Scientist: The target is a blue (type 1) copper domain-containing protein from Verrucomicrobiota, possibly a single domain of it: MKKLAAITALAVFATFASAQDAEVAAIELKPHASNPLGYDKTDLSVKAGQKVKLTLNNTGSIAPQPHNFILIKPGKDQAVGAQANAMMTDPQAMAKSYIPDASKEDIIANTKLVMPNATETIEFTAPAEAGDYPFMCTFPGHWLLMKGVMHVTK

The starting design is a 93-residue minibinder: DDELKELAEEIIEEFEEAIEEVKERIKEVEDEEERKKIEELLQLMEALKIQVKFAIKYYDYYYKPKGKPKNRRPFRNYLRYIRRQFMKIYDEV

Computed backbone of the complex, before any changes:
Amino acid sequence: MKKLAAITALAVFATFASAQDAEVAAIELKPHASNPLGYDKTDLSVKAGQKVKLTLNNTGSIAPQPHNFILIKPGKDQAVGAQANAMMTDPQAMAKSYIPDASKEDIIANTKLVMPNATETIEFTAPAEAGDYPFMCTFPGHWLLMKGVMHVTK
Amino acid sequence: DDELKELAEEIIEEFEEAIEEVKERIKEVEDEEERKKIEELLQLMEALKIQVKFAIKYYDYYYKPKGKPKNRRPFRNYLRYIRRQFMKIYDEV
Repeated sequence: MKKLAAITALAVFATFASAQDAEVAAIELKPHASNPLGYDKTDLSVKAGQKVKLTLNNTGSIAPQPHNFILIKPGKDQAVGAQANAMMTDPQAMAKSYIPDASKEDIIANTKLVMPNATETIEFTAPAEAGDYPFMCTFPGHWLLMKGVMHVTK
Repeated sequence: DDELKELAEEIIEEFEEAIEEVKERIKEVEDEEERKKIEELLQLMEALKIQVKFAIKYYDYYYKPKGKPKNRRPFRNYLRYIRRQFMKIYDEV
């Protein structure tokens, strides 16, 4: 009789452990403190379908610049970057946060343009399909150097 | 500050000269893989020039907030960093 009660307790613990796997992924990105052309993290990890709370905290850089965060479908980063470069001649680029209208189908999640010493938090659901999702800053001249990968796993 | 803007303009001229040299070299590269690699480096060089141009454009807007003294050190540090990265890439060509 005493051995049966111990087995029941172990099953209950296993059930509670499974329920805790659905946590929100809280991510903070900052500019790199000594590299003004980079994020402080270039590799992010989330589970497929996970809720993500991402904060772009535009503080702490040795040379403050405006920044955004743009999460992009696999294989689309070159096209988005080219459209971002084209915005240099768009008189509405600042009002669009330097996010190209032509690229919106390829963008999964984004911040606005976050000015120096400002912070923005976005919430989104990570892609359902596992894979490597590029992210970048699309402020002019940034996207080739200020980028990384969000690794989505099952 | 006119001194920092003049420095940025000198850097842009230096970058433009180097970019033109790389563009001429690309015409002479026969190997497709080598040419693609140099074209990628050129794209980075162009991006660094763009960053200097936008630093000039936004200098007063971002580094001298209304009613506060200018802090020139972040701007100078940014220009020096951009120039160093450009020269490292140019040396790879």

Where do they meet?

Colleague: Mostly on target loops. The binder's second helix lies along the stretch from Phe139 to Leu145 and meets the helical Met88 and Met94, while its third helix covers the loops around Leu37 and Ala63. Every structure and effect here is a computed prediction, unconfirmed by experiment. Each design is compared with the best so far, the reference.

Scientist: What does Ala47Asn do in the binder's second helix?

Colleague: It is predicted to strengthen binding and becomes the reference. Alanine meets only the target's Gly141. Asparagine keeps that contact, reaches Leu144 and hydrogen-bonds to Asn85, so its added length and polar end may both help.

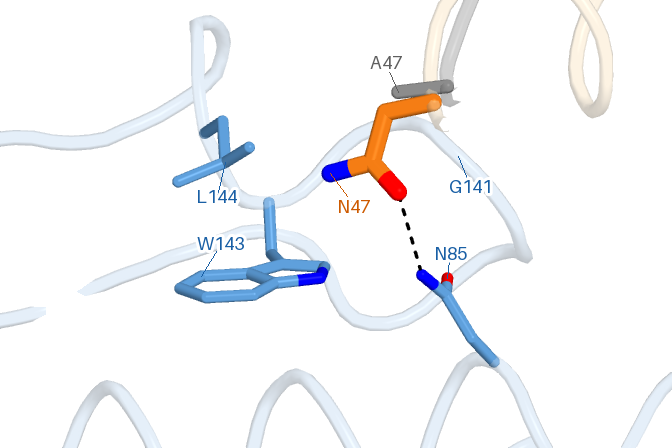
Ala47Asn beside Asn85, Gly141, Trp143 and Leu144, with the old side chain gray, the new one orange and target residues blue. Only one of the repeated predictions is pictured each time, with dashes for its possible hydrogen bonds; the description keeps to bonds found in a majority of the models.

Scientist: And Gln51Glu, a turn along?

Colleague: The predicted effect is negative, so glutamine stays. Its amide hydrogen-bonds to the backbone of the target's Gly141. Glutamate leaves Gly141, instead touching Leu37 and hydrogen-bonding to His142. A negative charge may be costly to bury against this loop.

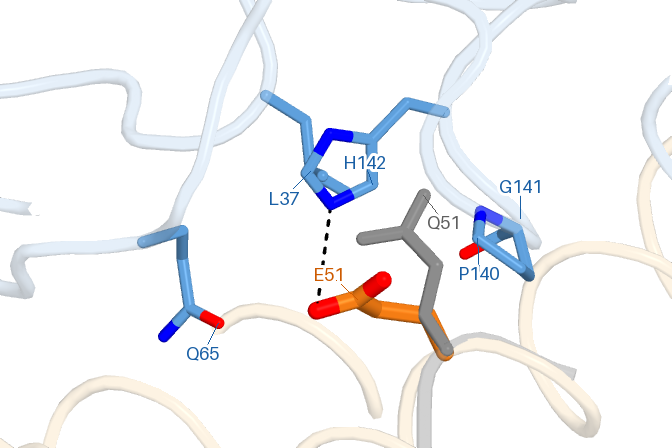
Gln51Glu with the target's Leu37, Gln65, Pro140, Gly141 and His142.

Scientist: What about Pro74Arg in the third helix?

Colleague: Predicted binding strengthens, making this the reference. The contacts don't explain it, since both residues only graze the target near Ile62 and Ala63. Proline lacks the backbone NH used in helical hydrogen bonds, so replacing it may favor the helix.

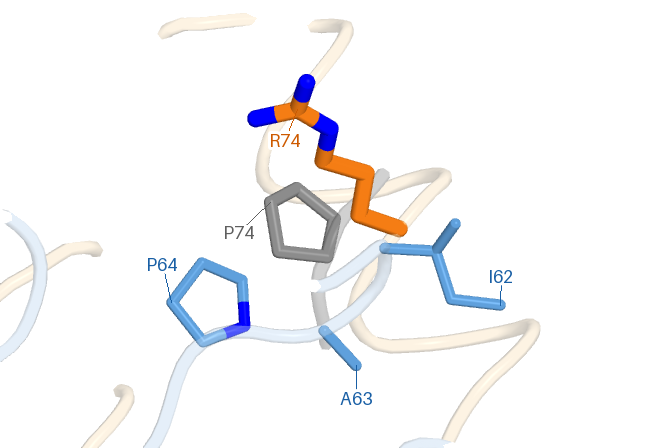
Pro74Arg with the target's Ile62, Ala63 and Pro64.

Scientist: Then Arg74Gln?

Colleague: Predicted binding is essentially unchanged, and arginine remains. Glutamine rests against the target's Pro64, where arginine skims Ile62 and Ala63. That suggests the earlier gain owes more to removing proline than to adding charge.

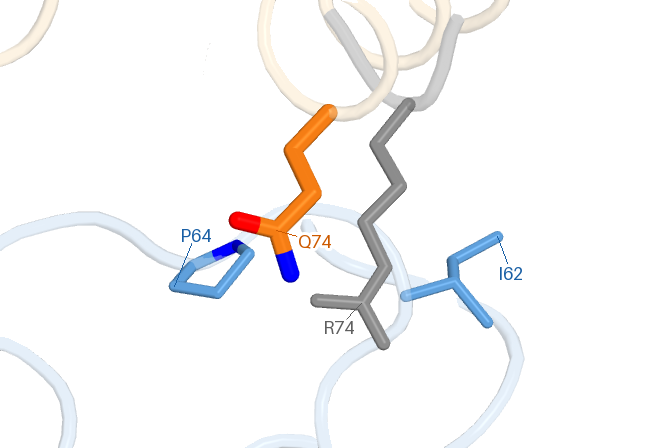
Arg74Gln with the target's Ile62 and Pro64.

Scientist: How does Ile50Leu fare in the second helix?

Colleague: It is predicted to weaken binding and is dropped. Isoleucine fits against the target's Asn85, Met88, Pro140 and Gly141, while leucine loses Pro140 and Gly141. Both are hydrophobic and the same size, so isoleucine's branch near the backbone probably suits the space better.

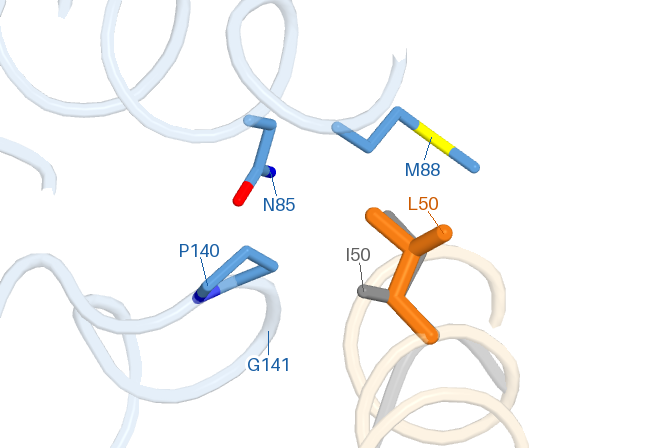
Ile50Leu with the target's Asn85, Met88, Pro140 and Gly141.

Scientist: What happens with Gln51His?

Colleague: The predicted effect is neutral, so glutamine is kept. Histidine loses the hydrogen bond to the target's Gly141 backbone, but still lies against Gly141 and His142 and adds Leu37. That bond seems replaceable, and glutamate's trouble may be its charge or its departure from Gly141.

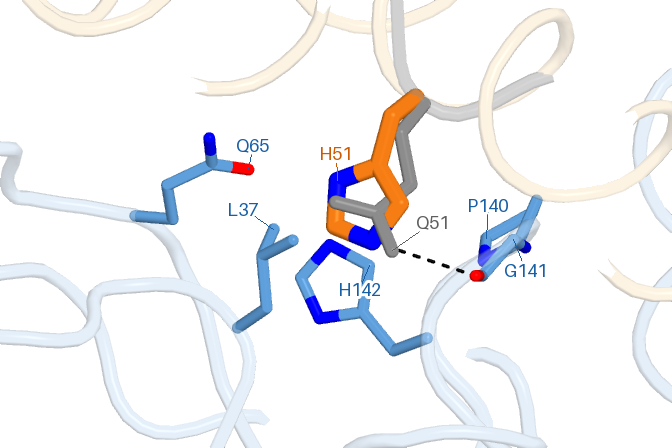
Gln51His with the target's Leu37, Gln65, Pro140, Gly141 and His142.

Scientist: And Gln43Val, earlier in that helix?

Colleague: Its predicted effect is negative, and it is set aside. Glutamine hydrogen-bonds to the target's Gln78 and lies against Trp143 and Leu144, whereas valine only brushes Leu144. It is probably too short to cover this edge of the site.

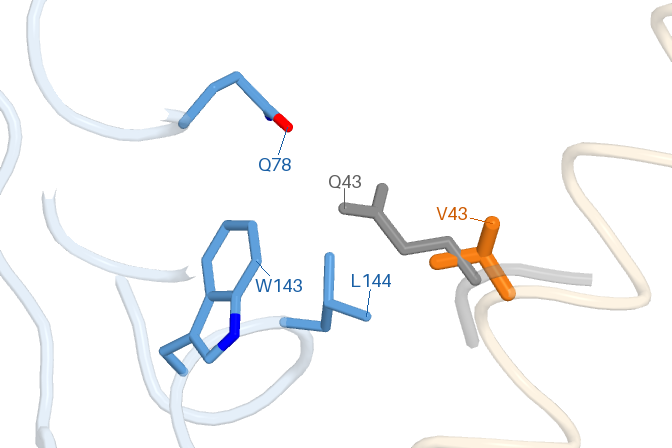
Gln43Val with the target's Gln78, Trp143 and Leu144.

Scientist: What does Phe54Met do, mid-helix?

Colleague: It is predicted to strengthen binding greatly and gives the new reference. Both side chains touch the target's Met88, Tyr98, Phe139 and Pro140, so the partners alone don't explain it. Flexible methionine may fit this hydrophobic pocket better than a rigid ring. Nearby, the binder's Lys57 gains a hydrogen bond to the Met88 backbone, and its Tyr58 settles against Tyr98.

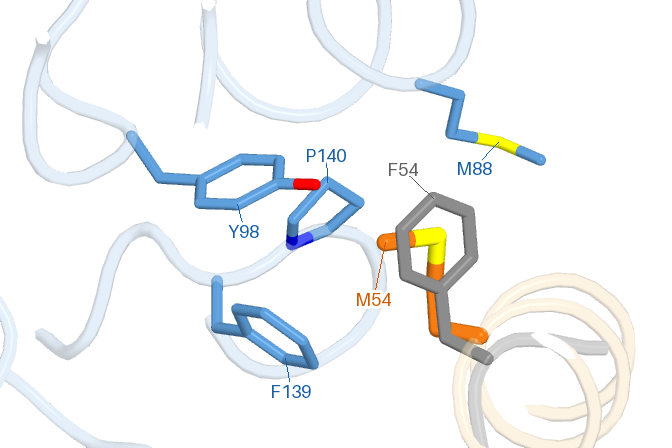
Phe54Met with the target's Met88, Tyr98, Phe139 and Pro140.

Scientist: What about Leu44Ile, Leu48Gln and Ile50Phe together?

Colleague: The predicted effect is strongly negative, and none is kept. In the reference, Leu44 covers the target's Leu144 and Leu145, Leu48 grazes Leu37 and Leu145, and Ile50 sits between Met88 and Pro140. The new design cannot be placed reliably, so its contacts are unknown. Phenylalanine might crowd position 50, but no substitution can be singled out.

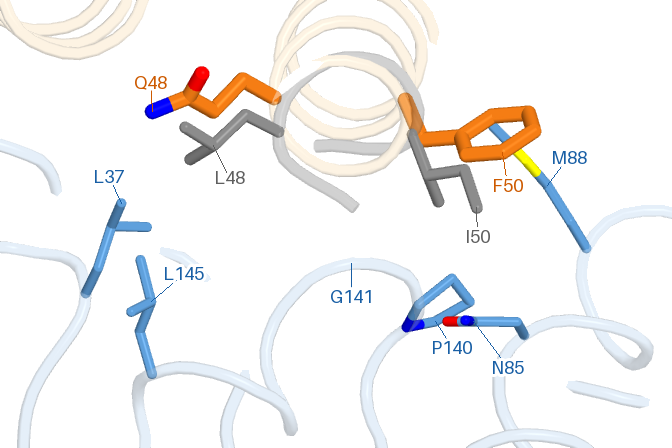
Ile50Phe and Leu48Gln with the target's Leu37, Asn85, Met88, Pro140, Gly141 and Leu145.

Scientist: And Asn47Gln with Gln51Trp and Met54Thr?

Colleague: Predicted binding weakens sharply, so the reference stands. Gln47 keeps the hydrogen bond to the target's Asn85 but trades one with Trp143 for the Leu144 backbone. Bulky Trp51 spreads to Leu37 and Gln65 and loses the Gly141 backbone bond. Thr54 hydrogen-bonds to Gln65 but gives up Met88, Tyr98 and Pro140. Underfilling that pocket is a plausible cost, though the three effects are entangled.

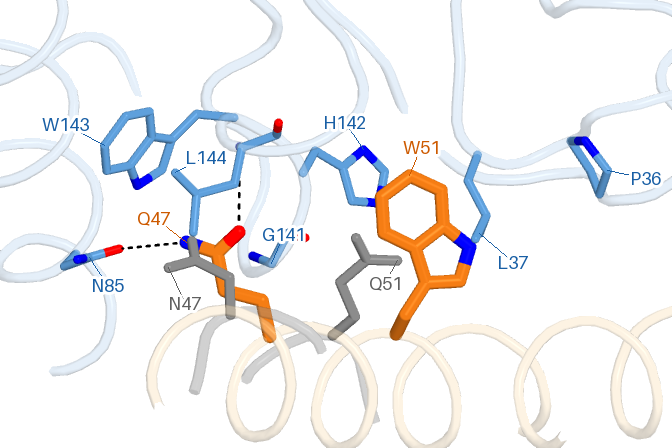
Gln51Trp and Asn47Gln with the target's Pro36, Leu37, Asn85, Gly141, His142, Trp143 and Leu144.

Scientist: How about Phe75Tyr in the third helix?

Colleague: It makes no appreciable predicted difference, and phenylalanine stays. Neither ring touches the target consistently, so the added hydroxyl apparently finds no partner.

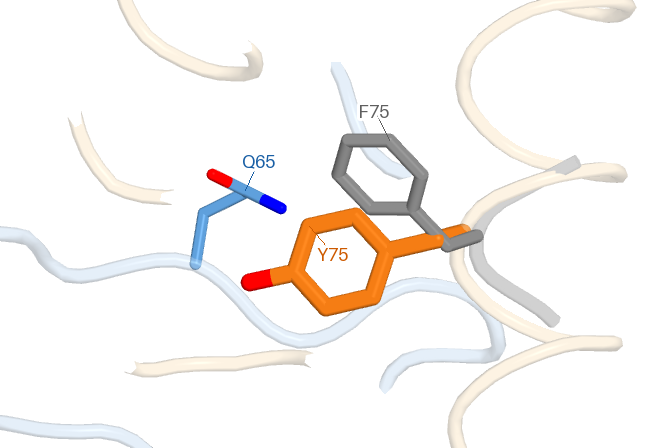
Phe75Tyr with the target's Gln65.

Scientist: And Asp60Asn in the second?

Colleague: Predicted binding holds level, and aspartate is retained. Neither residue has a lasting target contact, which is probably why removing the charge matters little.

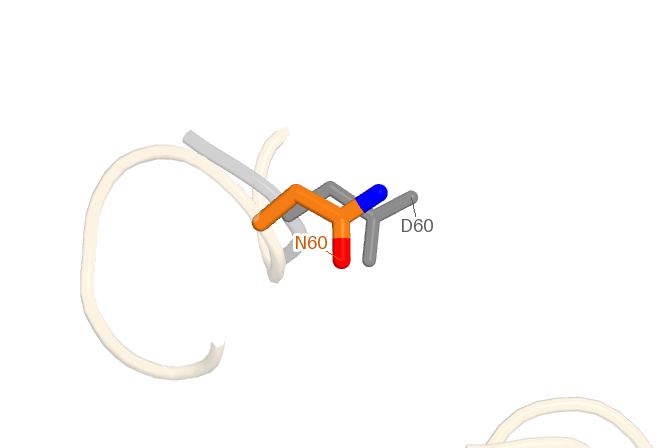
Asp60Asn, with no target residue close enough to be drawn.

Scientist: What comes of Tyr58Phe, Asn71Ile and Tyr81Phe?

Colleague: Together they are predicted to strengthen binding, and all three enter the reference. Position 58 gives up the target's Tyr98, hydrogen bond included, keeps Met94 and Phe139, and gains Pro66, Met115 and Pro116. Phe81 loses tyrosine's hydrogen bond to Asn35 but still covers Asn35, Pro36 and Leu37. Position 71 stays clear of the target. Rings without hydroxyls may suit these largely nonpolar patches, but the credit belongs to the set.

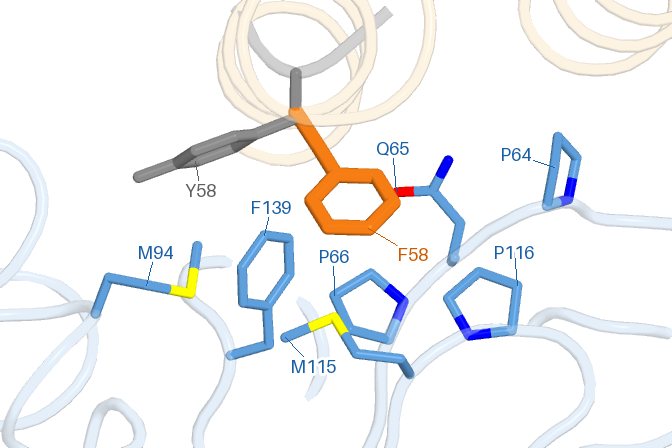
Tyr58Phe with the target's Pro64, Gln65, Pro66, Met94, Met115, Pro116 and Phe139.

Scientist: What about Lys57Arg in the second helix?

Colleague: The predicted effect is negligible, so lysine remains. Both are long, positively charged donors, and both hydrogen-bond to the backbone of the target's Met88.

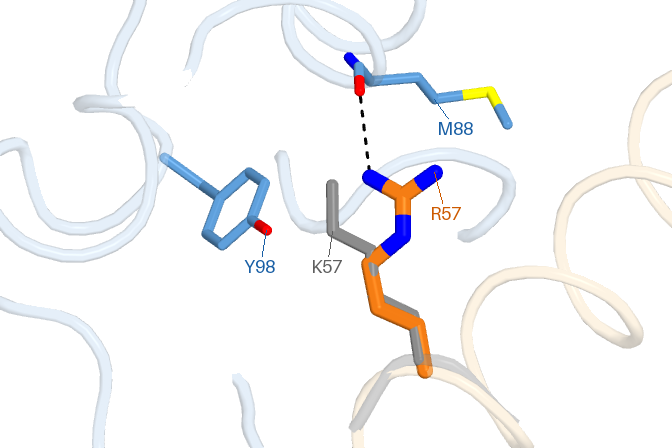
Lys57Arg with the target's Met88 and Tyr98.

Scientist: And the combination of Ile50Thr, Tyr63Arg and Arg74Trp?

Colleague: It is predicted to weaken binding and is not carried forward. Smaller, polar Thr50 keeps the target's Pro140 and Gly141 but loses Asn85 and Met88. Arg63 abandons tyrosine's contacts with Pro64 and Pro116. Trp74 still meets Pro64 but lacks the hydrogen bond that arginine makes to the Ser61 backbone in this reference. Any of these losses could contribute.

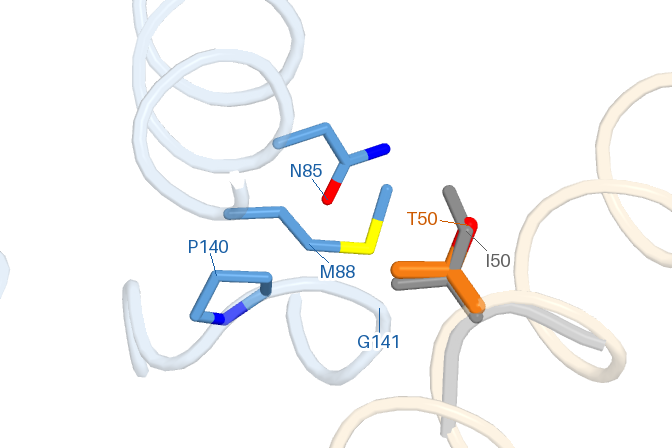
Ile50Thr with the target's Asn85, Met88, Pro140 and Gly141.

Scientist: How does Gln43Leu compare?

Colleague: Predicted binding is about the same, and glutamine stays. Leucine cannot hydrogen-bond to the target's Gln78, but it keeps the contact with Leu144. Given valine's result, reaching Leu144 seems to matter more than that bond.

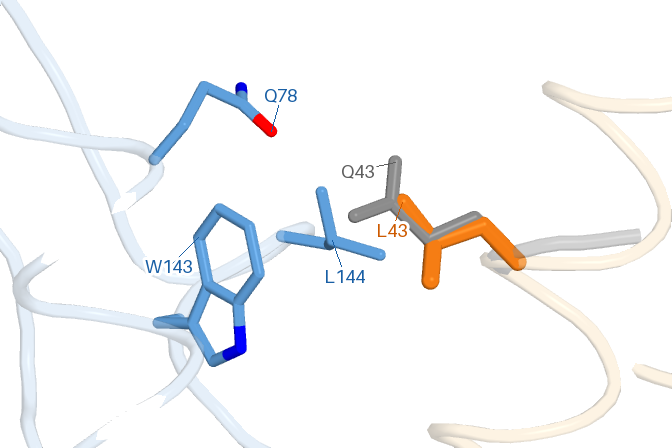
Gln43Leu with the target's Gln78, Trp143 and Leu144.

Scientist: And Lys57Asn?

Colleague: There is no clear predicted change, so lysine is kept. The shorter asparagine loses the hydrogen bond to the target's Met88 backbone and finds no regular partner, suggesting that this bond contributes little.

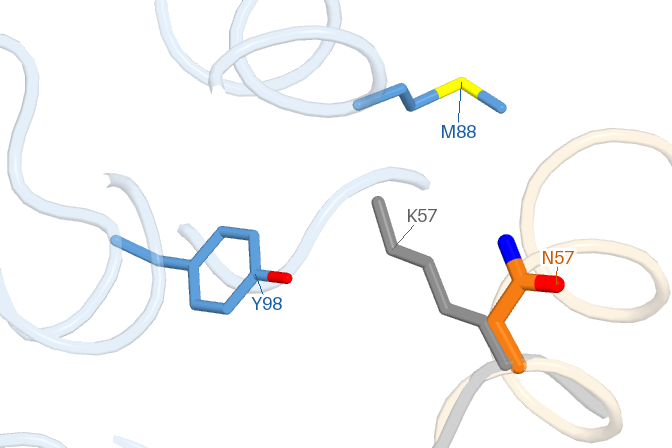
Lys57Asn with the target's Met88 and Tyr98.

Scientist: What does Asn47Ser do?

Colleague: It leaves predicted binding much as it is, and asparagine stays. Serine touches only the target's Gly141, giving up Leu144 and the hydrogen bonds to Asn85 and Trp143. The contacts don't explain why serine matches asparagine when alanine does not, though the surrounding binder differs between those comparisons.

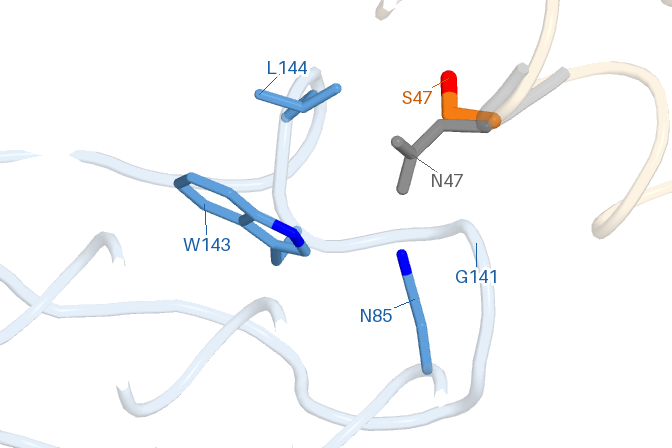
Asn47Ser with the target's Asn85, Gly141, Trp143 and Leu144.

Scientist: Which design is best overall?

Colleague: The one carrying Ala47Asn, Phe54Met, Tyr58Phe, Asn71Ile, Pro74Arg and Tyr81Phe. It is predicted to bind far more strongly than the start, with a confidently modelled interface: DDELKELAEEIIEEFEEAIEEVKERIKEVEDEEERKKIEELLQLMENLKIQVKMAIKFYDYYYKPKGKPKIRRRFRNYLRFIRRQFMKIYDEV

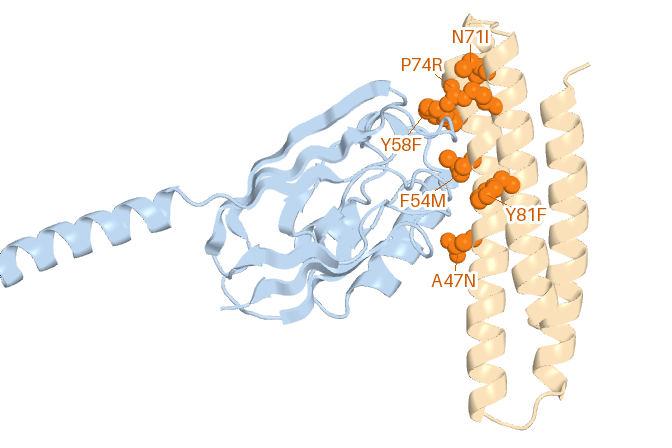
The whole final complex, with the target pale blue, the binder pale orange and side chains that differ from the start as orange spheres.

Scientist: So what does this target want from a binder?

Colleague: The predictions favor a well-fitted hydrophobic center on the second helix. That means isoleucine at binder position 50, spanning the target's Met88, Pro140 and Gly141, and methionine at 54, in the pocket by Tyr98 and Phe139. Phenylalanines at 58 and 81 cover the patches around the target's Met115 and Leu37, though they are supported only as part of a set.

Around that center, they favor glutamine or histidine at binder position 51 against the target's Gly141, asparagine or serine at 47, and a side chain at 43 long enough to reach Leu144, such as glutamine or leucine. Position 74 takes arginine or glutamine, while 57, 60 and 75 tolerate the substitutions tried.

They disfavor valine at 43, leucine at 50, glutamate at 51 and proline at 74. Combinations that put phenylalanine or threonine at 50, or tryptophan at 51 with threonine at 54, also fare badly. Several hydrogen bonds can go at little predicted cost, so close fit appears to matter more here than any one of them.